# Side-chain changes in an antibody directed at ribosomal protein uL29

A lone arginine stands out among the glutamates, aspartates and nonpolar side chains that make up much of this site on the large ribosomal subunit protein uL29. The binder is an antibody Fv with a heavy chain (HC) and a light chain (LC). Every structure and every effect on binding described here comes from computation, not measurement.

Target sequence: MTVLHVQEIRDMTPAEREAELDDLKTELLNARAVQAAGGAPENPGRIKELRKAIARIKTIQGEEGDLQENE

Starting design: VH: EVQLVESGGGLVQPGGSLRLSCAASGFSLRFKDIHWVRQAPGKGLEWVAVVRRSRGIINYADSVKGRFTISADTSKNTAYLQMNSLRAEDTAVYYCSRGRPLFPFALAYWGQGTLVTVSS VL: DIQMTQSPSSLSASVGDRVTITCRASQDISDSLAWYQQKPGKAPKLLIYSASTLQSGVPSRFSGSRSGTDFTLTISSLQPEDFATYYCQQSDDDLLTSTFGQGTKVEIK

Computed backbone of the complex, before any changes:
């Protein structure tokens, strides 16, 4: 279920990509907290899809030079 | 933090028009699906419309097609619902809502709603 | 159009009871089903999405399951804060459509 397409990520500004990344990381932390509390994941693919989306954004941040915003 | 704030509700006569606003903060609405969901007094929830500005994607419930128009203004980070040819059965609290990351119809974020009353 | 038939329309229960609420889809919707809780005067709150995935911050006494086109919300031990109205919601991410069930009011016995 790929809702956030690569082209949408490329169309984001660096600030928008960072905000989306923060959203997904928060979602991943929450999913891991439920799992660590002894509950079996109801959707075991959910963590995998979150990690894939995070990786995709990080890759595009590198390609677009987001981390090269000089001060 | 993600916030959605609806505005623009009020009293309007049948056949009239009204534009609702959904101001978003804590995220860019351009890359999210923004929904309108309504609830008539004492009744259940009814999904109304969705927009994803980045993909040019729009759809409506059959009950409002041809009368309502959903849109988004990315410069103001605000979605709109233009409601024309209003009827008494359109009387409801109107919520705007946003889905979870990767699950656009899993509506985790809601505004507090704005009341629209259509009455003579 | 996909219709969602939610049952019962209301139920009475005591604190500590196991409560089940069912939604039936008129056709196959895969796992595209969410559950919401709503208290009077408040916006709905997402409980479950993708049929069985618990939303963050929702207590583990809530669970969702699917058998074909039948979907069930279960509250394993009802708490005082769980008296509310519950809605199911189907969606289609390709057609960008959604339908809510008519709701189930859970009342204190």
């Amino acid at each position: 279920m790929t809702v956030l397409h690569v082209q949408e990520i490329r169309d984001m500004t660096p600030a928008e990509r960072e905000a989306e990344l923060d959203d997904l990381k928060t979602e991943l932390l929450n999913a891991r907290a439920v799992q660590a509390a002894g509950g079996a994941p109801e959707n075991p693919g959910r963590i995998k899809e979150l990690r894939k989306a995070i990786a995709r954004i990080k890759t595009i941040q590198g390609e677009e030079g987001d981390l090269q915003e000089n001060e | 933090e993600v916030q959605l704030v609806e505005s623009g509700g009020g009293l309007v006569q049948p056949g009239g028009s009204l534009r609702l606003s959904c101001a978003a903060s804590g995220f860019s609405l351009r890359f999210k699906d923004i929904h309108w969901v309504r609830q008539a007094p004492g009744k259940g929830l009814e999904w109304v419309a969705v927009v994803r500005r980045s993909r040019g994607i729009i759809n409506y419930a059959d009950s409002v097609k041809g009368r309502f128009t959903i849109s988004a203004d990315t410069s103001k980070n605000t979605a709109y619902l233009q409601m024309n040819s209003l009827r008494a059965e359109d009387t409801a609290v109107y919520y705007c809502s946003r889905g979870r990351p990767l699950f656009p119809f899993a509506l985790a974020y809601w505004g507090q709603g704005t009341l629209v009353t259509v009455s003579s | 159009d996909i219709q969602m038939t939610q049952s019962p329309s209301s139920l009475s229960a005591s604190v500590g009871d196991r409560v089940t609420i069912t939604c039936r889809a008129s056709q196959d919707i895969s796992d595209s089903l969410a559950w919401y809780q709503q208290k009077p005067g408040k916006a709905p709150k997402l409980l479950i999405y993708s049929a069985s995935t618990l939303q963050s911050g929702v207590p583990s006494r809530f669970s969702g399951s699917r058998s074909g086109t039948d979907f069930t919300l279960t509250i394993s031990s009802l708490q005082p804060e769980d008296f509310a109205t519950y809605y199911c919601q189907q969606s289609d991410d390709d057609l960008l459509t959604s339908t809510f069930g008519q709701g189930t009011k859970v009342e204190i016995k």

Numbering is sequential along each chain, rather than following an antibody scheme. Binder residues are marked HC or LC, and unmarked residues belong to the target.

In the starting model, HC Arg30, HC Lys32 and HC Arg52 form salt bridges with the acidic helical surface, while CDR-H3 lies against Leu24, Leu50 and Ala53. The arginine, Arg46, meets LC Tyr49 and LC Thr53. Each trial modifies the best design so far, called the working design, and is compared with it.

## Trial 1. LC position 53

Changing LC Thr53 to His, in CDR-L2, leaves predicted binding unchanged. The threonine rests against Arg46, and the larger imidazole keeps that contact while also reaching Asn43. The added reach brings no evident benefit, and the starting design remains the working design.

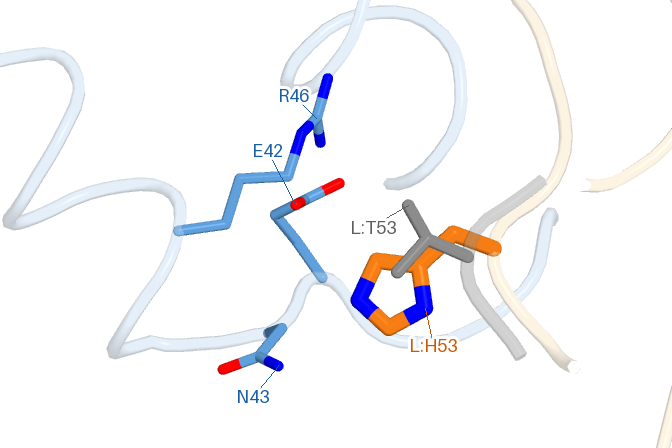
LC Thr53 to His near Glu42, Asn43 and Arg46, with the old side chain gray, the new one orange and target residues blue. Each close-up shows one of several predicted models, with close polar atoms joined by dashes; the discussion ignores those that don't recur across predictions.

## Trial 2. HC position 55 and LC position 53

HC Arg55 to Asn, in CDR-H2, together with LC Thr53 to Tyr gives about the same predicted affinity. The tyrosine spreads over Glu42, Asn43 and Arg46 and hydrogen bonds to the Asn43 backbone. However, the asparagine gives up the arginine's packing against His5 and Glu8, and HC Arg52 loses its salt bridge to Glu8. Gains and losses may cancel; neither change is kept.

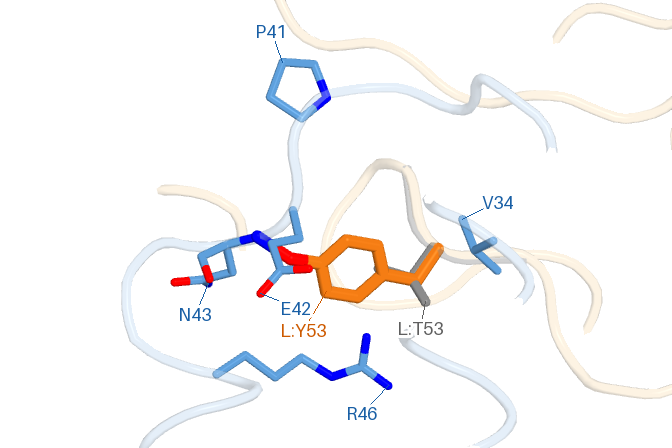
LC Thr53 to Tyr among Val34, Pro41, Glu42, Asn43 and Arg46, with the old binder laid onto the new pose.

## Trial 3. LC positions 52 and 53

With LC Ser52 to Leu and LC Thr53 to Phe, both in CDR-L2, predicted binding is improved. The leucine lies against Glu42, whereas the serine has no stable partner, and the phenylalanine meets Val34 instead of Arg46. Larger nonpolar groups plausibly cover this edge of the site better, although their contributions cannot be separated. Both enter the working design.

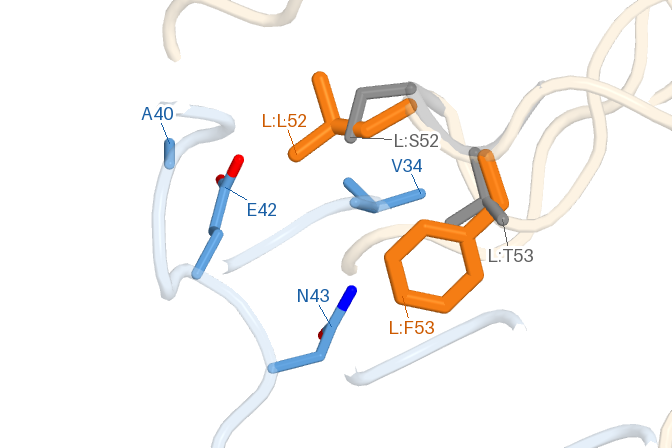
LC Ser52 to Leu and LC Thr53 to Phe near Val34, Ala40, Glu42 and Asn43, with the old binder laid onto the new pose.

## Trial 4. HC position 31 and LC position 49

HC Phe31 to Val, in CDR-H1, and LC Tyr49 to Leu, in the framework, make no appreciable difference in silico. Of the ring's partners, Glu8, Asp11, Met12 and Glu16, valine retains only Met12. The leucine cannot supply the tyrosine's hydrogen bond, here made to Glu27. A new salt bridge from HC Arg98 to Asp23 may compensate, though HC Arg100 also comes near the like-charged Arg46. The pair is set aside.

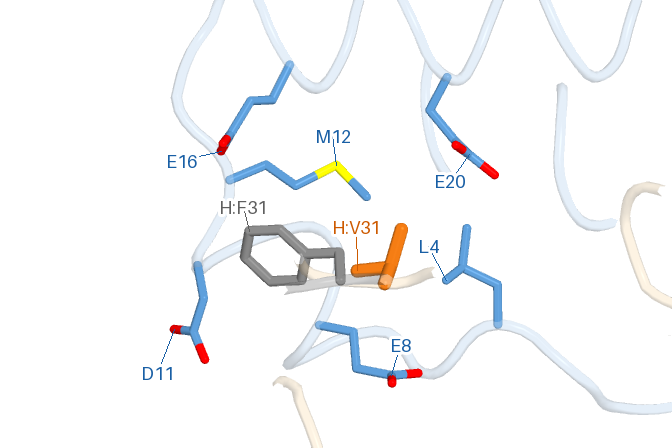
HC Phe31 to Val near Leu4, Glu8, Asp11, Met12, Glu16 and Glu20.

## Trial 5. HC positions 54 and 102

Combining HC Ser54 to Arg, in CDR-H2, with HC Leu102 to Ala, in CDR-H3, produces a far poorer predicted binder. In the working design, the serine hydrogen bonds to Glu8, and the leucine nestles against Met1, Leu24 and Leu50 with a backbone hydrogen bond to Thr2. The variant cannot be placed reliably, so explanations are tentative: alanine may underfill the hydrophobic patch, or arginine may crowd Glu8. Both changes are dropped.

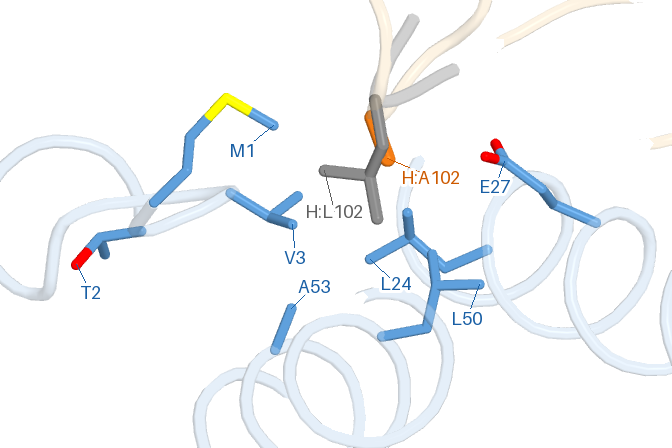
HC Leu102 to Ala near Met1, Thr2, Val3, Leu24, Glu27, Leu50 and Ala53.

## Trial 6. HC positions 55 and 102

Predicted affinity decreases with HC Arg55 to Asn and HC Leu102 to Pro, which are not retained. The arginine normally hydrogen bonds to His5 and packs beside Glu8, but the variant's pose is too uncertain to show what replaces these contacts. Because the same asparagine appears in trial 2 without net cost, suspicion falls on proline, which shortens the hydrophobic side chain and constrains the loop backbone.

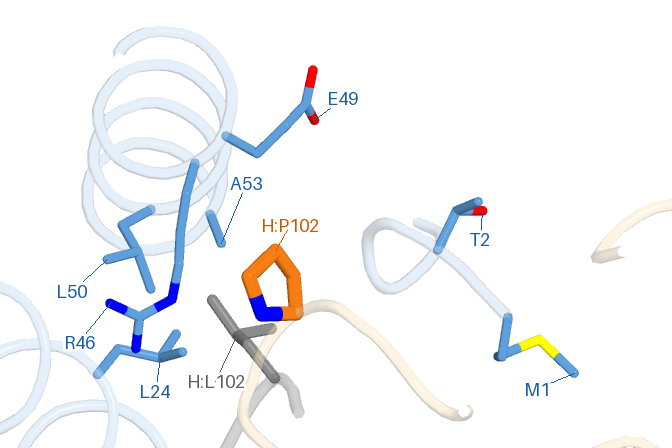
HC Leu102 to Pro near Met1, Thr2, Leu24, Arg46, Glu49, Leu50 and Ala53.

## Trial 7. HC positions 53 and 100

Predicted binding holds level after HC Arg53 to Ser, in CDR-H2, and HC Arg100 to Thr, in CDR-H3. Neither residue at HC position 53 engages the target consistently. The threonine only grazes Glu27, the former salt-bridge partner, and HC Leu102 slips off Leu24. The salt bridge therefore seems to offer little net benefit. The working design stays as it is.

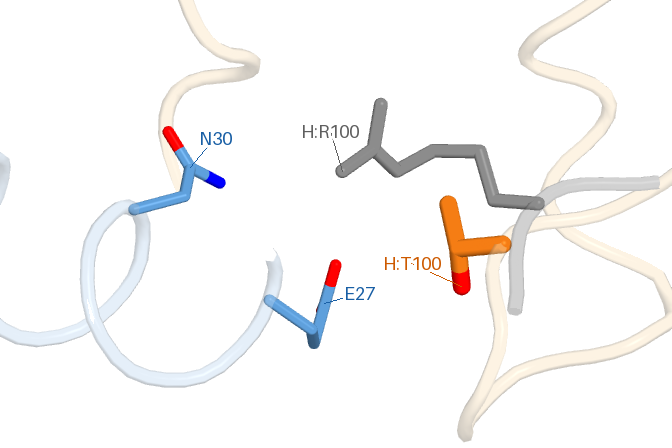
HC Arg100 to Thr beside Glu27 and Asn30.

## Trial 8. HC position 103

HC Phe103 to Leu, in CDR-H3, yields a better predicted binder and is carried forward. The ring touches Met1, Glu27 and Arg46, while the leucine keeps only Arg46. Elsewhere, the HC Pro101 backbone gains a hydrogen bond to Arg46, and HC Arg52 gains one to the Val3 backbone. The smaller side chain may let the loop settle more favorably, even though HC Phe31 leaves Asp11, HC Pro104 leaves Thr2, and HC Arg100 approaches the positive Arg46.

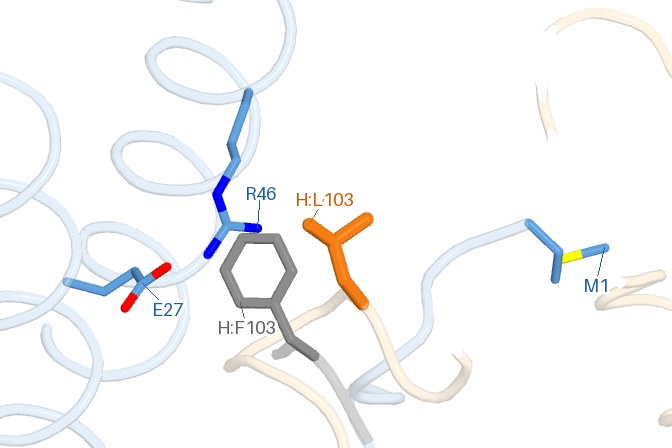
HC Phe103 to Leu near Met1, Glu27 and Arg46.

## Trial 9. HC positions 31 and 54

A variant carrying HC Phe31 to Tyr and HC Ser54 to Tyr underperforms in silico and is discarded. Both tyrosines hydrogen bond to Asp11, HC Tyr31 through the target's backbone. Yet the packing against Glu16 and the serine's bond to Glu8 disappear, and HC Arg52 loses Val3 and yields its Glu8 salt bridge to HC Arg55. The added bulk may disturb this polar network more than the new bonds repay.

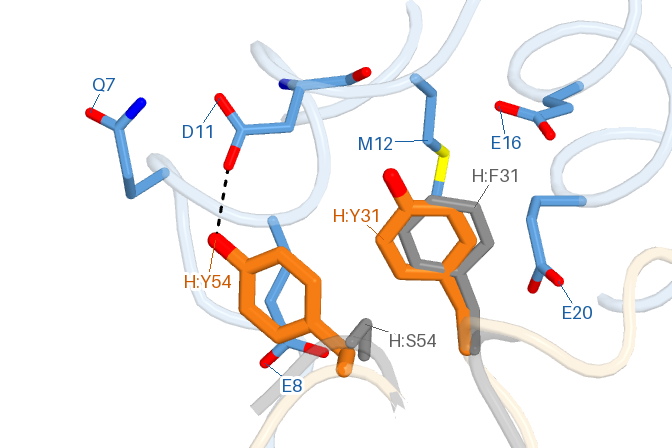
HC Phe31 to Tyr and HC Ser54 to Tyr near Gln7, Glu8, Asp11, Met12, Glu16 and Glu20.

## Trial 10. LC position 49

LC Tyr49 to Gln has no clear effect on predicted affinity. The framework tyrosine lies against Arg46, whereas the glutamine amide hydrogen bonds to Glu42. This looks like an even exchange and, with trial 4, suggests that the ring is dispensable. The working design keeps the tyrosine.

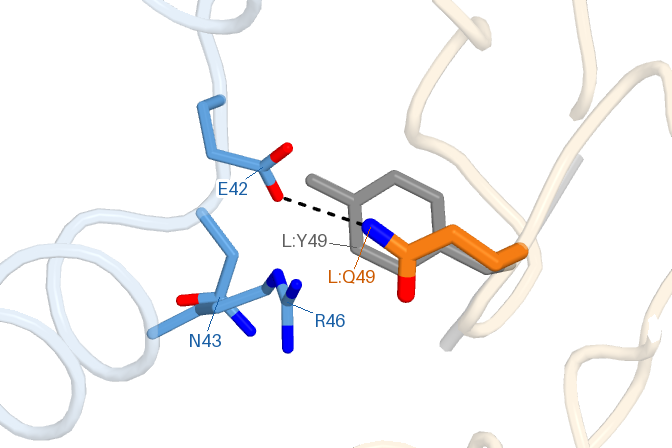
LC Tyr49 to Gln near Glu42, Asn43 and Arg46.

## Trial 11. HC positions 31 and 54

With HC Phe31 to Gly and HC Ser54 to Lys, predicted binding is sharply reduced, and neither change is adopted. No dependable pose emerges. Glycine removes the side chain covering Glu8, Met12 and Glu16 and may loosen CDR-H1, while lysine may be too long to replace the serine's bond to Glu8. As in trial 5, a design with extra positive charge here fares poorly despite the acidic surroundings, though the accompanying change could be responsible.

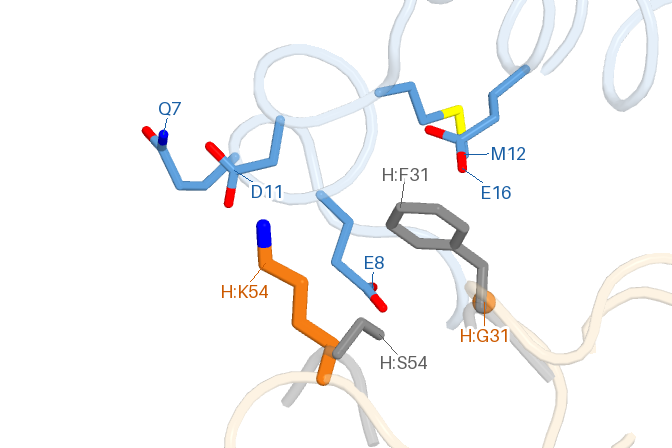
HC Phe31 to Gly and HC Ser54 to Lys near Gln7, Glu8, Asp11, Met12 and Glu16, with the variant laid onto the earlier pose.

## Trial 12. HC position 28

HC Ser28 to Lys, in CDR-H1, makes a poorer predicted binder, so the serine stays. Both side chains merely brush Glu16, and the lysine forms no salt bridge. HC Phe31 loses its contact with Glu8, hinting at a shift in the loop, but the contacts explain little of the decline.

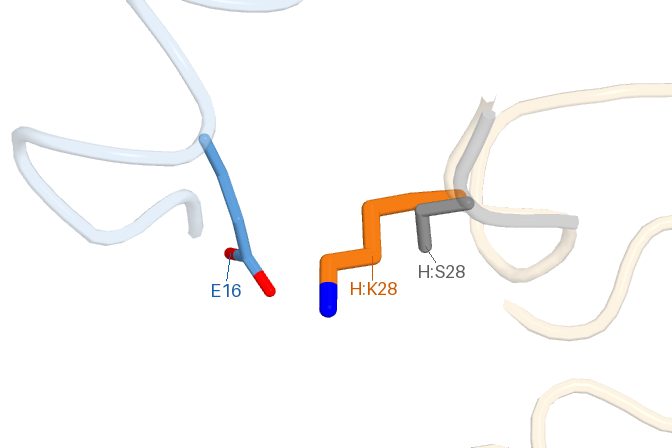
HC Ser28 to Lys beside Glu16.

## Trial 13. HC position 102

Predicted affinity decreases steeply on changing HC Leu102 to Phe, and the leucine is retained. The ring keeps Val3, Glu49 and Leu50 but loses Leu24. Its neighbors HC Pro101 and HC Leu103 both disengage from Arg46, and a new hydrogen bond from HC Ser28 to Glu16 does not make up for this. Hydrophobicity alone appears insufficient: the rigid ring probably fits the patch badly and displaces the loop.

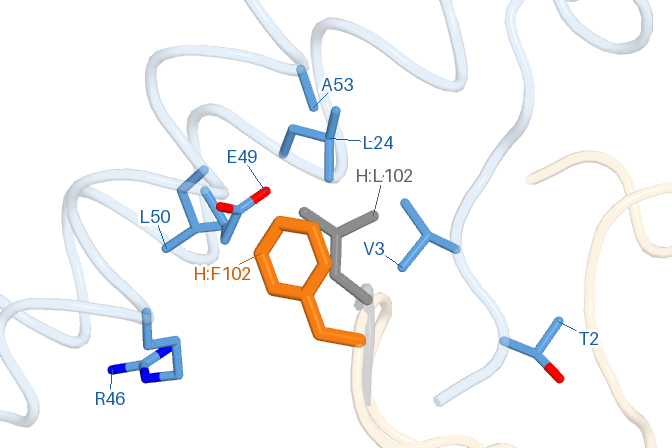
HC Leu102 to Phe near Thr2, Val3, Leu24, Arg46, Glu49, Leu50 and Ala53.

## Trial 14. HC position 102 and LC position 53

HC Leu102 to Asn, paired with the reversion LC Phe53 to Thr, underperforms in silico. Asparagine is close to leucine in size but polar, and it keeps Leu50 while losing Val3, Leu24 and Glu49. The threonine contacts Glu42 in place of the ring's current partner, Asn43, and HC Phe31 leaves Glu16. Lost nonpolar packing at either changed position could account for the result, and neither change is kept.

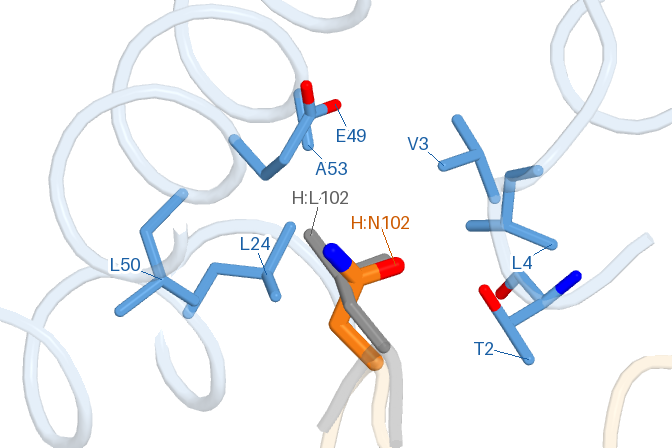
HC Leu102 to Asn near Thr2, Val3, Leu4, Leu24, Glu49, Leu50 and Ala53.

## Trial 15. HC position 54 and LC position 56

HC Ser54 to Asn and LC Ser56 to His, the latter in CDR-L2, leave predicted binding essentially where it is. The compact asparagine preserves the hydrogen bond to Glu8, and the histidine rests on Asn30, whereas the serine it replaces only skims Val34. HC Arg55 leaves His5 and takes over the Glu8 salt bridge from HC Arg52, which also loses Val3. These exchanges appear to balance, and the working design stands.

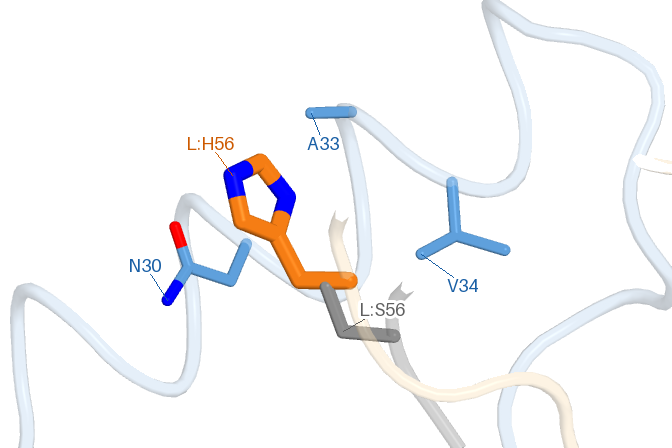
LC Ser56 to His near Asn30, Ala33 and Val34.

## Trial 16. HC position 100

After HC Arg100 to Leu, predicted affinity increases greatly, and the change is kept. The arginine pairs with Glu27 but also sits close to Arg46; the leucine touches both only lightly. HC Ser28 gains a hydrogen bond to Glu16 and LC Ser56 meets Asn30, while HC Arg52 releases Val3. Relief of charge repulsion is a plausible contributor. However, threonine also removes the charge in trial 7 without a gain, so leucine's shape, that trial's second change or the intervening HC Leu103 may matter too.

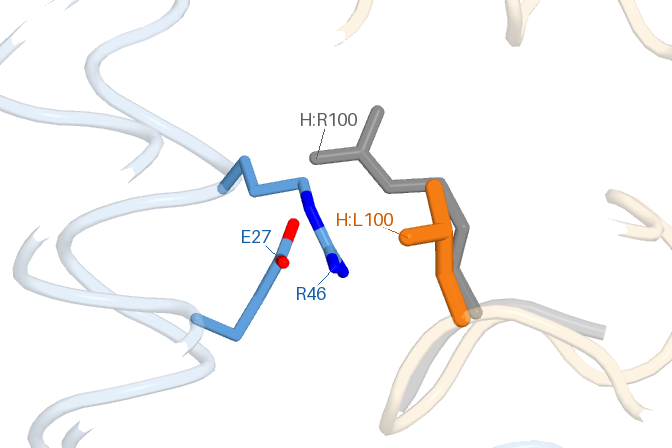
HC Arg100 to Leu near Glu27 and Arg46.

## The final design and the preferences of the site

The best design overall comes from trial 16 and carries LC Ser52 to Leu, LC Thr53 to Phe, HC Arg100 to Leu and HC Phe103 to Leu. It far outperforms the starting design in silico, and its interface is modelled with confidence.

Final design: VH: EVQLVESGGGLVQPGGSLRLSCAASGFSLRFKDIHWVRQAPGKGLEWVAVVRRSRGIINYADSVKGRFTISADTSKNTAYLQMNSLRAEDTAVYYCSRGLPLLPFALAYWGQGTLVTVSS VL: DIQMTQSPSSLSASVGDRVTITCRASQDISDSLAWYQQKPGKAPKLLIYSALFLQSGVPSRFSGSRSGTDFTLTISSLQPEDFATYYCQQSDDDLLTSTFGQGTKVEIK

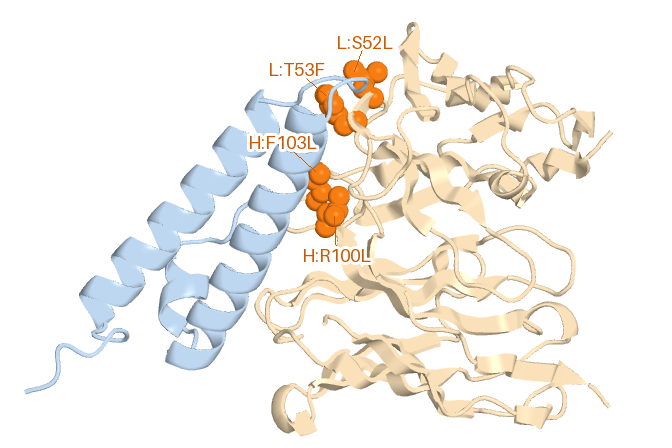
The final complex, with the target pale blue, the binder pale orange and side chains that differ from the start shown as orange spheres.

The predictions favor a nonpolar, aliphatic CDR-H3. HC Leu102 fits against Leu24, Glu49, Leu50 and Ala53, and every variant replacing it ranks lower, although only phenylalanine is tested alone. Near Arg46, leucine is preferred at HC positions 100 and 103, with the HC Pro101 backbone accepting a hydrogen bond. Nonpolar bulk is also favored at LC positions 52 and 53 as a pair, though in the final model only LC Phe53 makes steady contact, covering Pro41, Glu42 and Asn43.

On the acidic surface, the favored design pairs HC Arg30 with Glu16, HC Lys32 with Glu20 and Asp23, HC Arg52 with Glu8, and HC Arg98 with Asp23; these residues are never varied. Among them, the predictions support a hydrophobic side chain at HC position 31 over Met12, and small, neutral hydrogen-bonding groups at HC positions 28 and 54. They argue against long or bulky side chains at those two polar positions, an aromatic ring at HC position 102, and an arginine at HC position 100 beside Arg46, even when it brings a salt bridge.